The target is a putative histone-like DNA-binding protein from Bacteroides.

Target sequence: MAIDFKATKVNNNMKPEEKPRYYAKAVTKGTVTLNRIIEDMCEESTLSKADVVAVVAGLSKHLLKNLQEGYTVKIDSLGTFSTSVKSPTVDNAEAVHSKDVSFSKINYLPEVRMLESFRAVSFQKVDTKEEAKVSKPRGRKPIRRK

Starting binder sequence: NEEEEEDEEKMIKLYTEISDEADDLVEENFKDENQREYYYGMFQAILYEAYASRSLKKFEKAVKGAKKIMKKAEKGDFSNLADALEEYYEYNIQ

A model of the two together, with the target as the first chain:
């Protein structure tokens, strides 16, 4: 079980005389749809597809509702969801008006056991070009020669 | 128990705040999508590791470290941020 990654260039815009550096960027193997997940769940149990679909839809609806009402939503097996807002900066607190506030993003903090489980995951270096497939080591850093 | 729940609630609040600050920093200072992903991803990794320790004290320390690192990224100097993040990982992650 491995997460694929590729070496990705990062430039230094403020110090152009320095050579570029590289970091590992995850490469998705594709998208697993909800329908595929539901099929797997049904194969592992006696659950009907219709029931699983209804449960997932209900969970999504109530998660969104509570977030839009300003609650943080904790789902023990998944983690915690919260909402961030955005506004222009102003000179004093009295000038912060609701009309200037907008939705920024939904934050997700994975459940601790989920984060801990990634310590057992391996990483595989890949490249969409055939040269990178040939001899690149698998694992954490490709430059780890010491 | 109640102390562990209070600690977790505090960590969630701190995570939300520092995540917002990091997101704003990378959007304001970096036009390159790979730079934004690199810096934001490194903040997430630091904070996830500290959160997984289940210690409020360790998490608060990581948040302070992340804020110091964000100051080094000021004006797009990603090499200082990269060096600071690598140093933090080697020291704390082994």
């Amino acid at each position: 079980m491995a997460i694929d990654f590729k070496a990705t260039k990062v430039n230094n815009n403020m110090k152009p005389e320095e050579k570029p550096r590289y970091y590992a960027k995850a490469v998705t193997k594709g998208t697993v749809t909800l329908n595929r997940i539901i099929e797997d769940m049904c194969e592992e149990s006696t659950l009907s597809k219709a029931d699983v679909v209804a449960v997932v839809a209900g969970l999504s609806k109530h998660l969104l509702k509570n977030l839009q009402e300003g609650y943080t939503v904790k789902i023990d097996s998944l983690g915690t969801f919260s909402t961030s807002v955005k506004s222009p900066t102003v000179d004093n607190a009295e000038a912060v008006h609701s009309k200037d506030v907008s939705f920024s993003k939904i934050n997700y903090l994975p459940e601790v056991r989920m984060l801990e489980s990634f310590r057992a995951v391996s990483f595989q270096k890949v490249d969409t070009k055939e040269e990178a497939k040939v001899s690149k080591p698998r694992g954490r850093k490709p430059i780890r020669r010491k | 128990n109640e102390e562990e729940e209070e600690d977790e609630e505090k960590m969630i609040k701190l995570y939300t705040e520092i995540s917002d600050e990091a997101d704003d920093l990378v959007e304001e200072n970096f036009k390159d999508e790979n730079q934004r992903e690199y810096y934001y991803g490194m903040f997430q990794a630091i904070l996830y590791e500290a959160y997984a320790s289940r210690s409020l004290k360790k998490f608060e320390k990581a948040v302070k470290g992340a804020k110091k690192i964000m100051k080094k990224a000021e004006k797009g100097d990603f090499s200082n941020l990269a060096d600071a993040l690598e140093e933090y990982y080697e020291y704390n992650i082994q």

All structures and binding effects here were computed rather than measured, and the predictions could be mistaken.

In the Y15H and F78P variant, the predicted interaction with the target was weakened relative to the starting design, which remained the current lead. Y15, in binder helix 1, had packed against target L109, and the smaller, more polar histidine still did so. F78, in helix 4, had only grazed target N12, and proline made no stable contact. Binder Q35 also lost its packing on target V10, although I12 and Y51 gained hydrophobic contacts. Poorer cover for L109 or a proline-induced shift in the backbone could have been responsible.

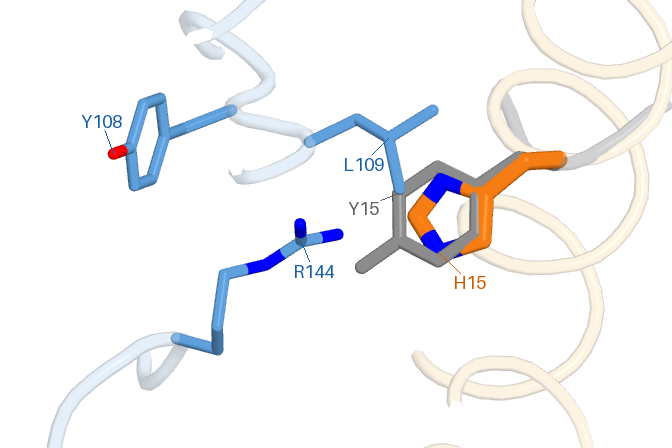
Y15H is shown with target Y108, L109 and R144, with the old side chain in gray, the new one in orange and target residues in blue. Each close-up shows one of several predicted models, with close polar atoms joined by dashes; the description keeps to bonds found in a majority of the models.

Together, D20R and E37R pushed predicted binding downward. Both original acids had faced lysines: binder D20 formed a salt bridge with target K105 and a hydrogen bond to S84, while E37, in helix 2, paired with target K25 and hydrogen-bonded to Y23. The variant could not be placed reliably on the target. Charge repulsion was a likely cause, though the share of each arginine was unknown.

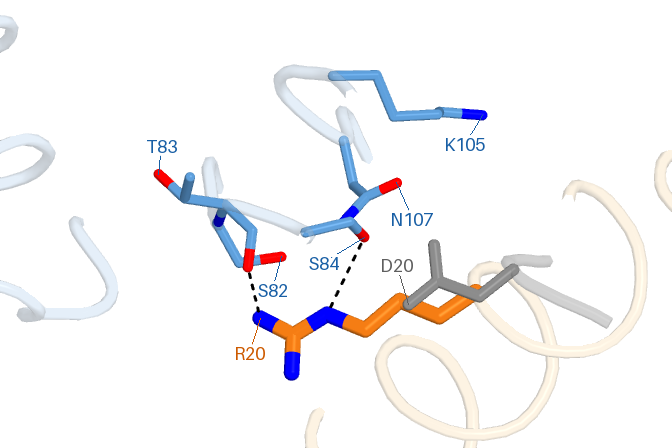
D20R is shown with target S82, S84, K105 and N107.

With Y48W and N80Q, affinity was expected to stay put. Y48, in binder helix 2, had lain against target L109, P110 and L115. Tryptophan kept P110 and L115 but gave up L109, so the larger ring apparently fitted without adding anything. Binder position 80 had no lasting contact as either amide. Neither edit was kept.

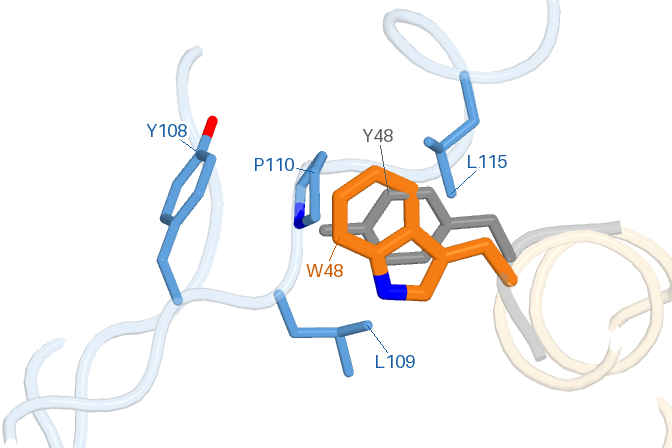
Y48W is shown with target Y108, L109, P110 and L115.

In terms of modelled binding, Q35L was neither a gain nor a loss, and it was set aside. This helix 2 glutamine had packed on target V10 and hydrogen-bonded to N13 and the backbone of N11. Leucine retained only the packing. The hydrogen bonds may have been worth little, as is common where water can supply equivalent partners.

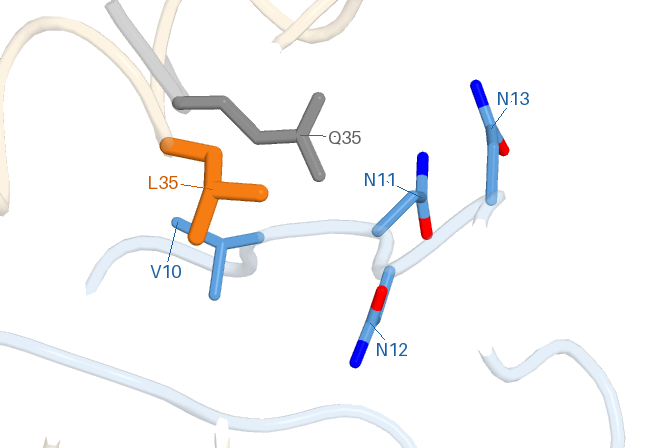
Q35L is shown with target V10, N11, N12 and N13.

In the E37L variant, the predicted interaction was preserved, and the current lead stood. Leucine gave up the salt bridge to target K25 and the hydrogen bond to Y23, but still packed on K25, whose long carbon chain can support a nonpolar neighbor. Elsewhere, binder D77 and S79 gained hydrogen bonds to target N12. The charge at position 37 therefore seemed dispensable in this setting.

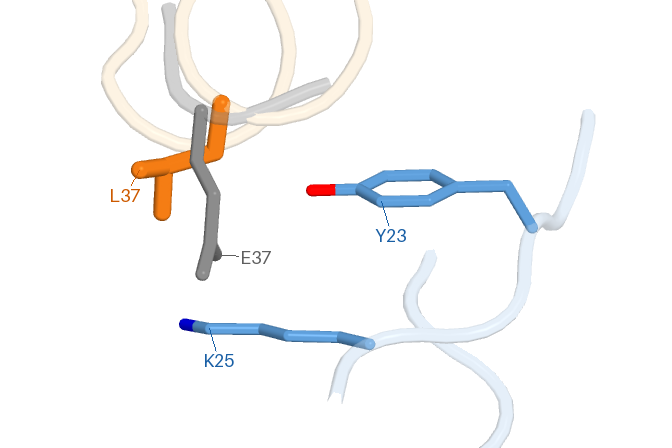
E37L is shown with target Y23 and K25.

N34L moved predicted binding essentially nowhere and was not adopted. N34, in binder helix 2, had packed on target T8 and made a backbone hydrogen bond to Y23. Leucine kept both, consistent with a backbone bond needing no particular side chain, and also reached target K25. Binder E37, however, lost its hydrogen bond to Y23, which may have offset the extra packing.

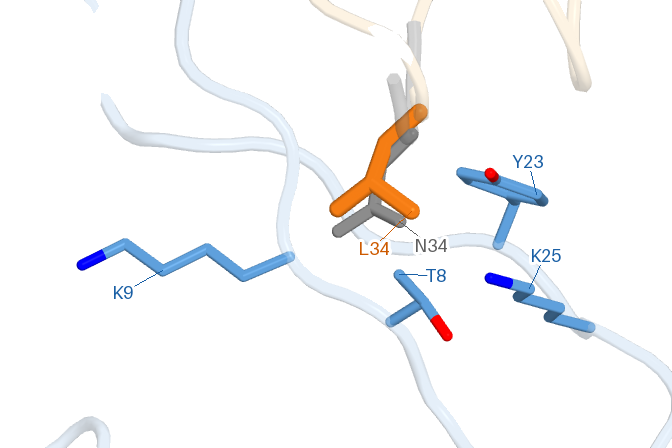
N34L is shown with target T8, K9, Y23 and K25.

With D23S and Y51L, affinity was expected to decrease, and the pair was dropped. D23, in binder helix 1, had only brushed target K105, whereas Y51, in helix 2, had packed on target L109 and V112. No dependable bound arrangement emerged. Leucine may have been too short to span that hydrophobic surface, but the loss of an acid near K105 could also have mattered.

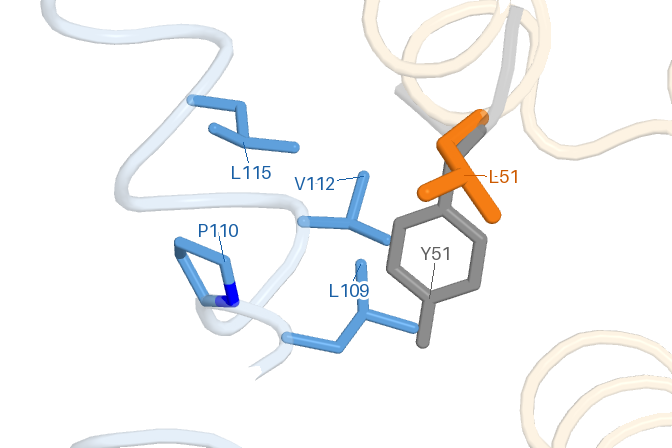
Y51L is shown with target L109, P110, V112 and L115.

For computed binding, R54K with N80A was about level with the current lead, which was retained. Binder loop residue R54 had packed on target V112 and formed a salt bridge with E116, while lying near the like charge of R113. Lysine kept only the packing, so a lost attraction may have been balanced by relief from repulsion. Binder position 80 again made no stable contact.

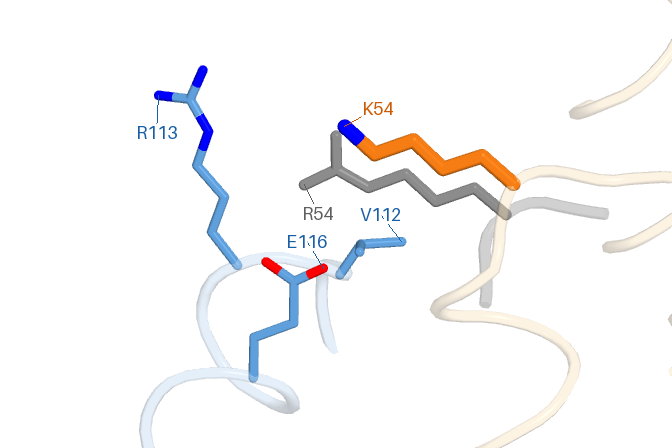
R54K is shown with target V112, R113 and E116.

In the R54N variant, the predicted interaction was again maintained, and the edit was left behind. The short, neutral asparagine had no persistent contact with the target, giving up even V112. As with lysine, the salt bridge between binder E86 and target R21 also disappeared. Taken together, these variants suggested that position 54 contributed little overall.

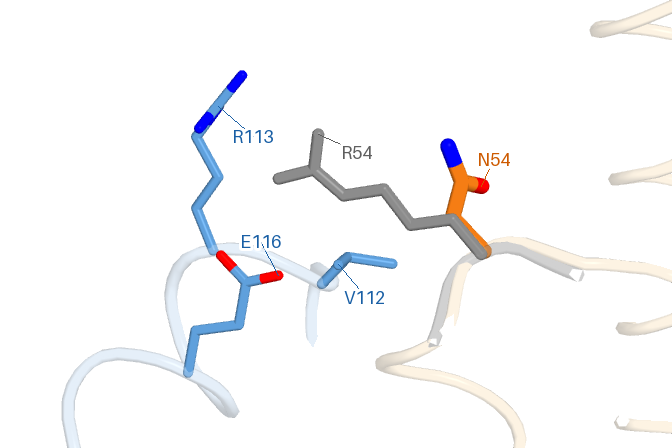
R54N is shown with target V112, R113 and E116.

A52L pushed predicted binding upward, and this variant became the current lead. Alanine, in binder helix 2, had scarcely reached V112, L115 and E116 on a target helix; leucine packed against them all. It probably filled spare room beside binder Y48 and Y51, extending their hydrophobic patch. Binder D77 and S79 also hydrogen-bonded to target N12, but those bonds had appeared in neutral variants too, making the added packing the better explanation.

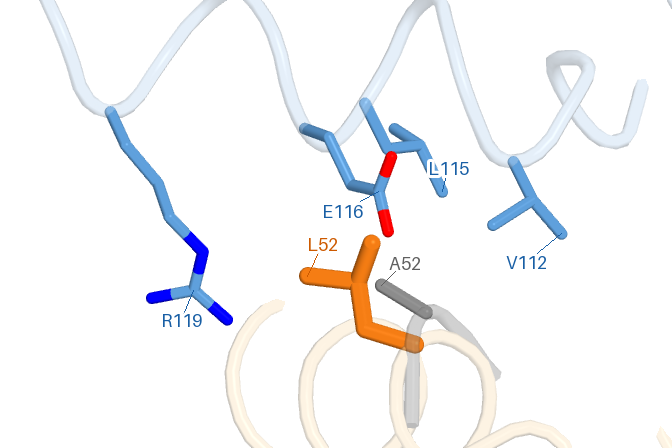
A52L is shown with target V112, L115, E116 and R119.

With Y15L and D20Y added to the new lead, affinity was expected to fall sharply, and both were discarded. The first edit removed the aromatic ring lying on target L109. The second put a bulky, uncharged ring where aspartate had bonded to target S84 and K105. The variant had no convincing docked position. Each site had already figured in a pair predicted to weaken binding, but neither had been changed alone, so the cause remained unresolved.

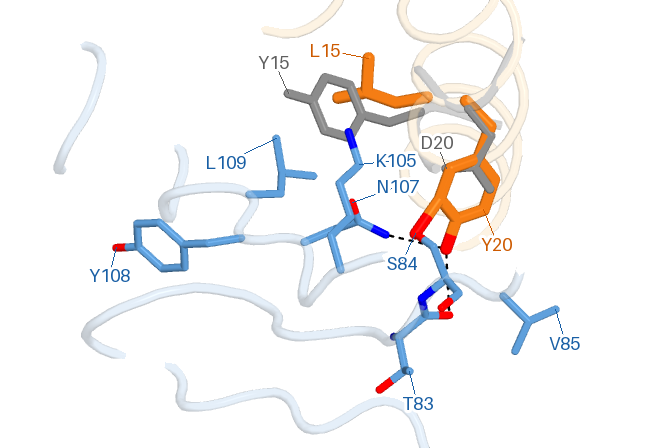
D20Y and Y15L are shown with target S84, K105, N107, Y108 and L109.

In terms of predicted binding, Y48L with E49H was a large step backward from the current lead. Binder Y48 had covered target L109, P110 and L115, and its neighbor E49 had formed a salt bridge with target R119. The modelled complex became too uncertain to show replacement contacts. Shrinking the ring while removing the negative charge plausibly undermined adjoining hydrophobic and electrostatic contacts at once.

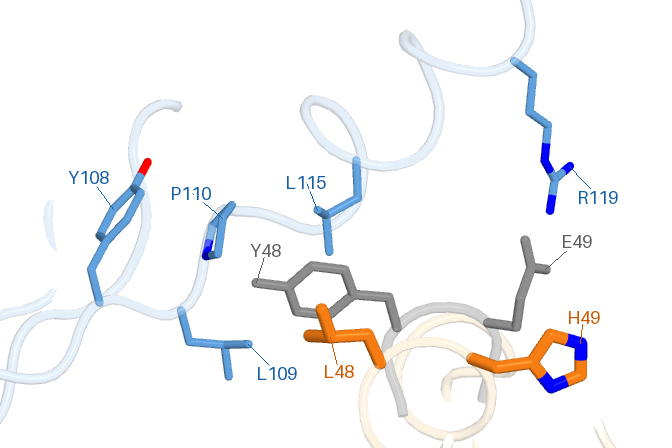
Y48L and E49H are shown with target L109, P110, L115 and R119.

In the E49K variant, the predicted interaction was weakened, so glutamate stayed. The salt bridge to target R119 vanished, and lysine found no stable partner. Farther away, binder D23 lost a salt bridge to target K105, and D77 lost its bonds to N12 and K15. Because the edit stood alone, it gave direct support for keeping an acid opposite R119, although it did not separate lost attraction from added repulsion.

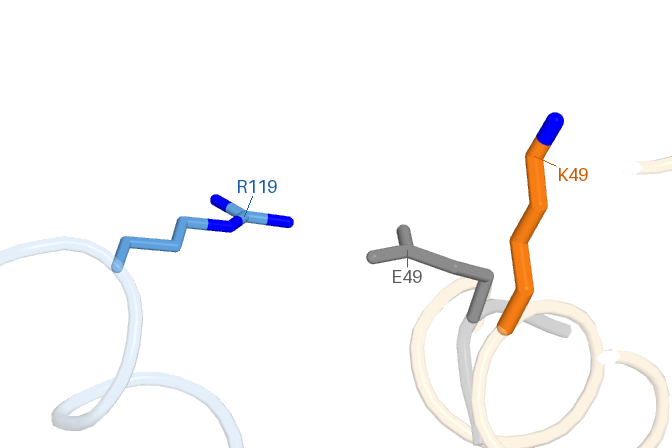
E49K is shown with target R119.

The combination of N34L and D77Q drove predicted binding far downward and was not carried forward. In the current lead, N34 had packed on target T8 and bonded to the backbone of K9, alongside its own backbone bond to Y23. Binder loop residue D77 had a hydrogen bond to target N12 and a salt bridge with K15. The variant yielded no trustworthy binding geometry. Since N34L alone had been neutral, suspicion fell on the lost charge of D77, but that earlier test had used a different lead.

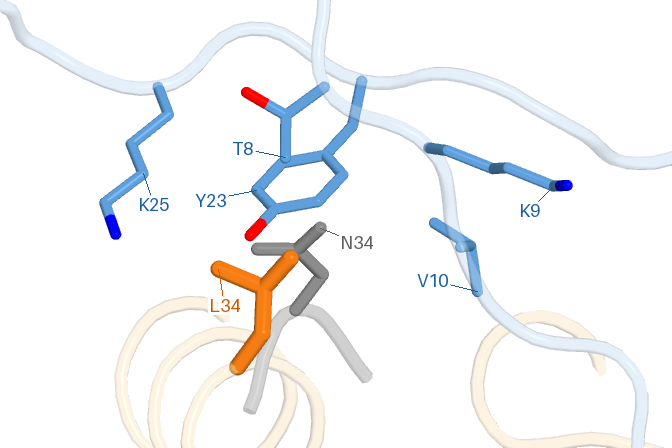
N34L is shown with target T8, K9, V10, Y23 and K25.

With T16F and F30Y, affinity was expected to increase, and both edits entered the current lead. T16, in binder helix 1, had hydrogen-bonded to target S82. Phenylalanine traded that bond for broad packing over T80, S82, N107, Y108 and L109 on the target's strands. Even polar residues can offer a ring a useful surface through their carbon atoms and backbone. Binder loop position 30 made no lasting contact before or after, so the new packing was the more visible explanation, though it was not tested separately.

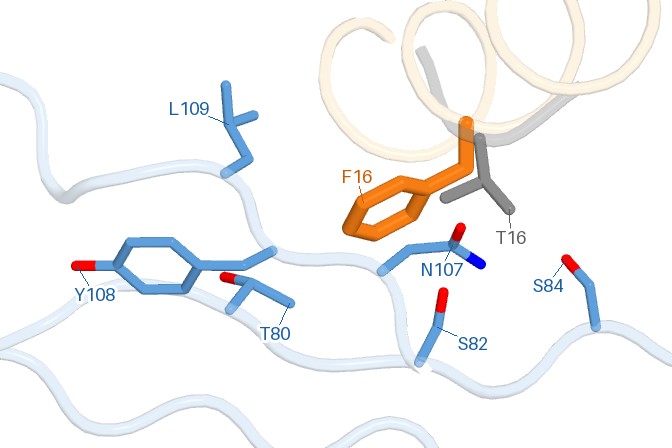
T16F is shown with target T80, S82, N107, Y108 and L109.

In terms of computed binding, N1G with Y39L was an improvement over the current lead and replaced it. Neither the binder's first residue nor position 39 in helix 2 made stable contact with the target, before or after. Binder D23 even lost its salt bridge to target K105, and Y48 its packing on P110. The contacts did not explain the gain, and an effect on the binder's own fold was only a possibility.

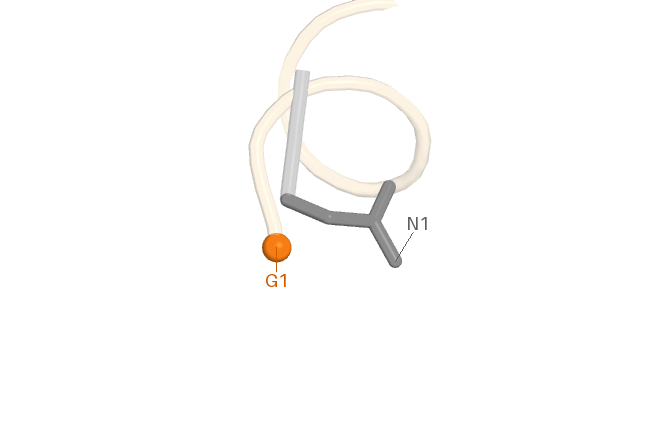
N1G is shown, with no target residue close enough to be drawn.

In the E37I variant, the predicted interaction was weakened, and E37 was retained. Isoleucine still packed on target Y23 and K25 but could form neither the hydrogen bond nor the salt bridge. Nearby, binder N34 lost its contacts with target K9 and V10 and gained a hydrogen bond to K25. Leucine had shed the same polar bonds of E37 without penalty in an earlier lead, so their loss was an incomplete explanation. Isoleucine's branching close to the backbone may have suited the helix less well, or the altered lead may have been less tolerant.

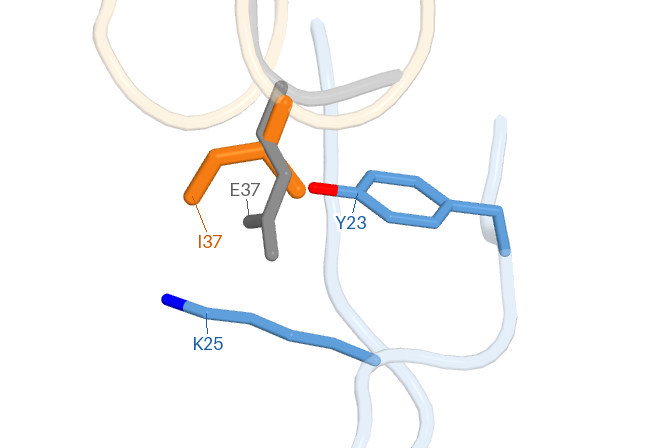
E37I is shown with target Y23 and K25.

F16Y and Y48F together pushed predicted binding steeply downward, and neither was kept. Tyrosine at binder position 16 gained hydrogen bonds to target T80 and the backbones of T80 and L109, but lost packing on Y108. Phenylalanine at 48 still lay against target L109 and L115. These contacts did not readily account for so large a drop. Burying a new hydroxyl may have cost more than its bonds returned, or the hydroxyl of Y48 may have had an unseen role.

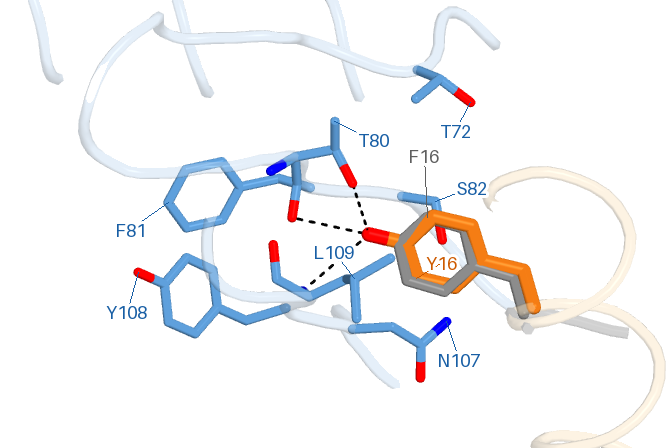
F16Y is shown with target T80, S82, N107, Y108 and L109.

The best design overall carried N1G, T16F, F30Y, Y39L and A52L. It was predicted to bind far better than the starting design, and its interface was modelled with confidence.

Final binder sequence: GEEEEEDEEKMIKLYFEISDEADDLVEENYKDENQREYLYGMFQAILYEAYLSRSLKKFEKAVKGAKKIMKKAEKGDFSNLADALEEYYEYNIQ

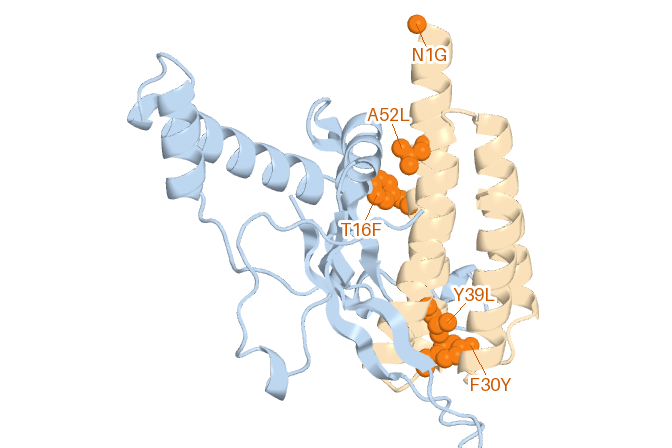
The whole final complex is shown with the target in pale blue, the binder in pale orange and side chains that differ from the start as orange spheres.

For this target, the predictions favored a broad hydrophobic surface running from T80 and L109 on its strands to V112 and L115 on the adjoining helix. Binder I12, Y15, F16, Y48, Y51 and L52 supplied it. Leucine at 52 had the clearest support, and phenylalanine at 16 was probably valuable as well. Aromatic rings were the safer choice at 15, 48 and 51, although the evidence came only from paired edits.

Around that surface, the predictions favored acids facing the target's basic residues: most directly binder E49 opposite R119, and more tentatively D20 opposite K105, D77 opposite K15 and E37 opposite K25. Binder positions 35, 54 and 80 tolerated the substitutions tried, and extra hydrogen bonds did not by themselves signal stronger predicted binding. The changes to avoid were positive charges opposite target lysines and arginines, isoleucine at 37, leucine in place of the interface tyrosines, and the pairing of Y16 with F48.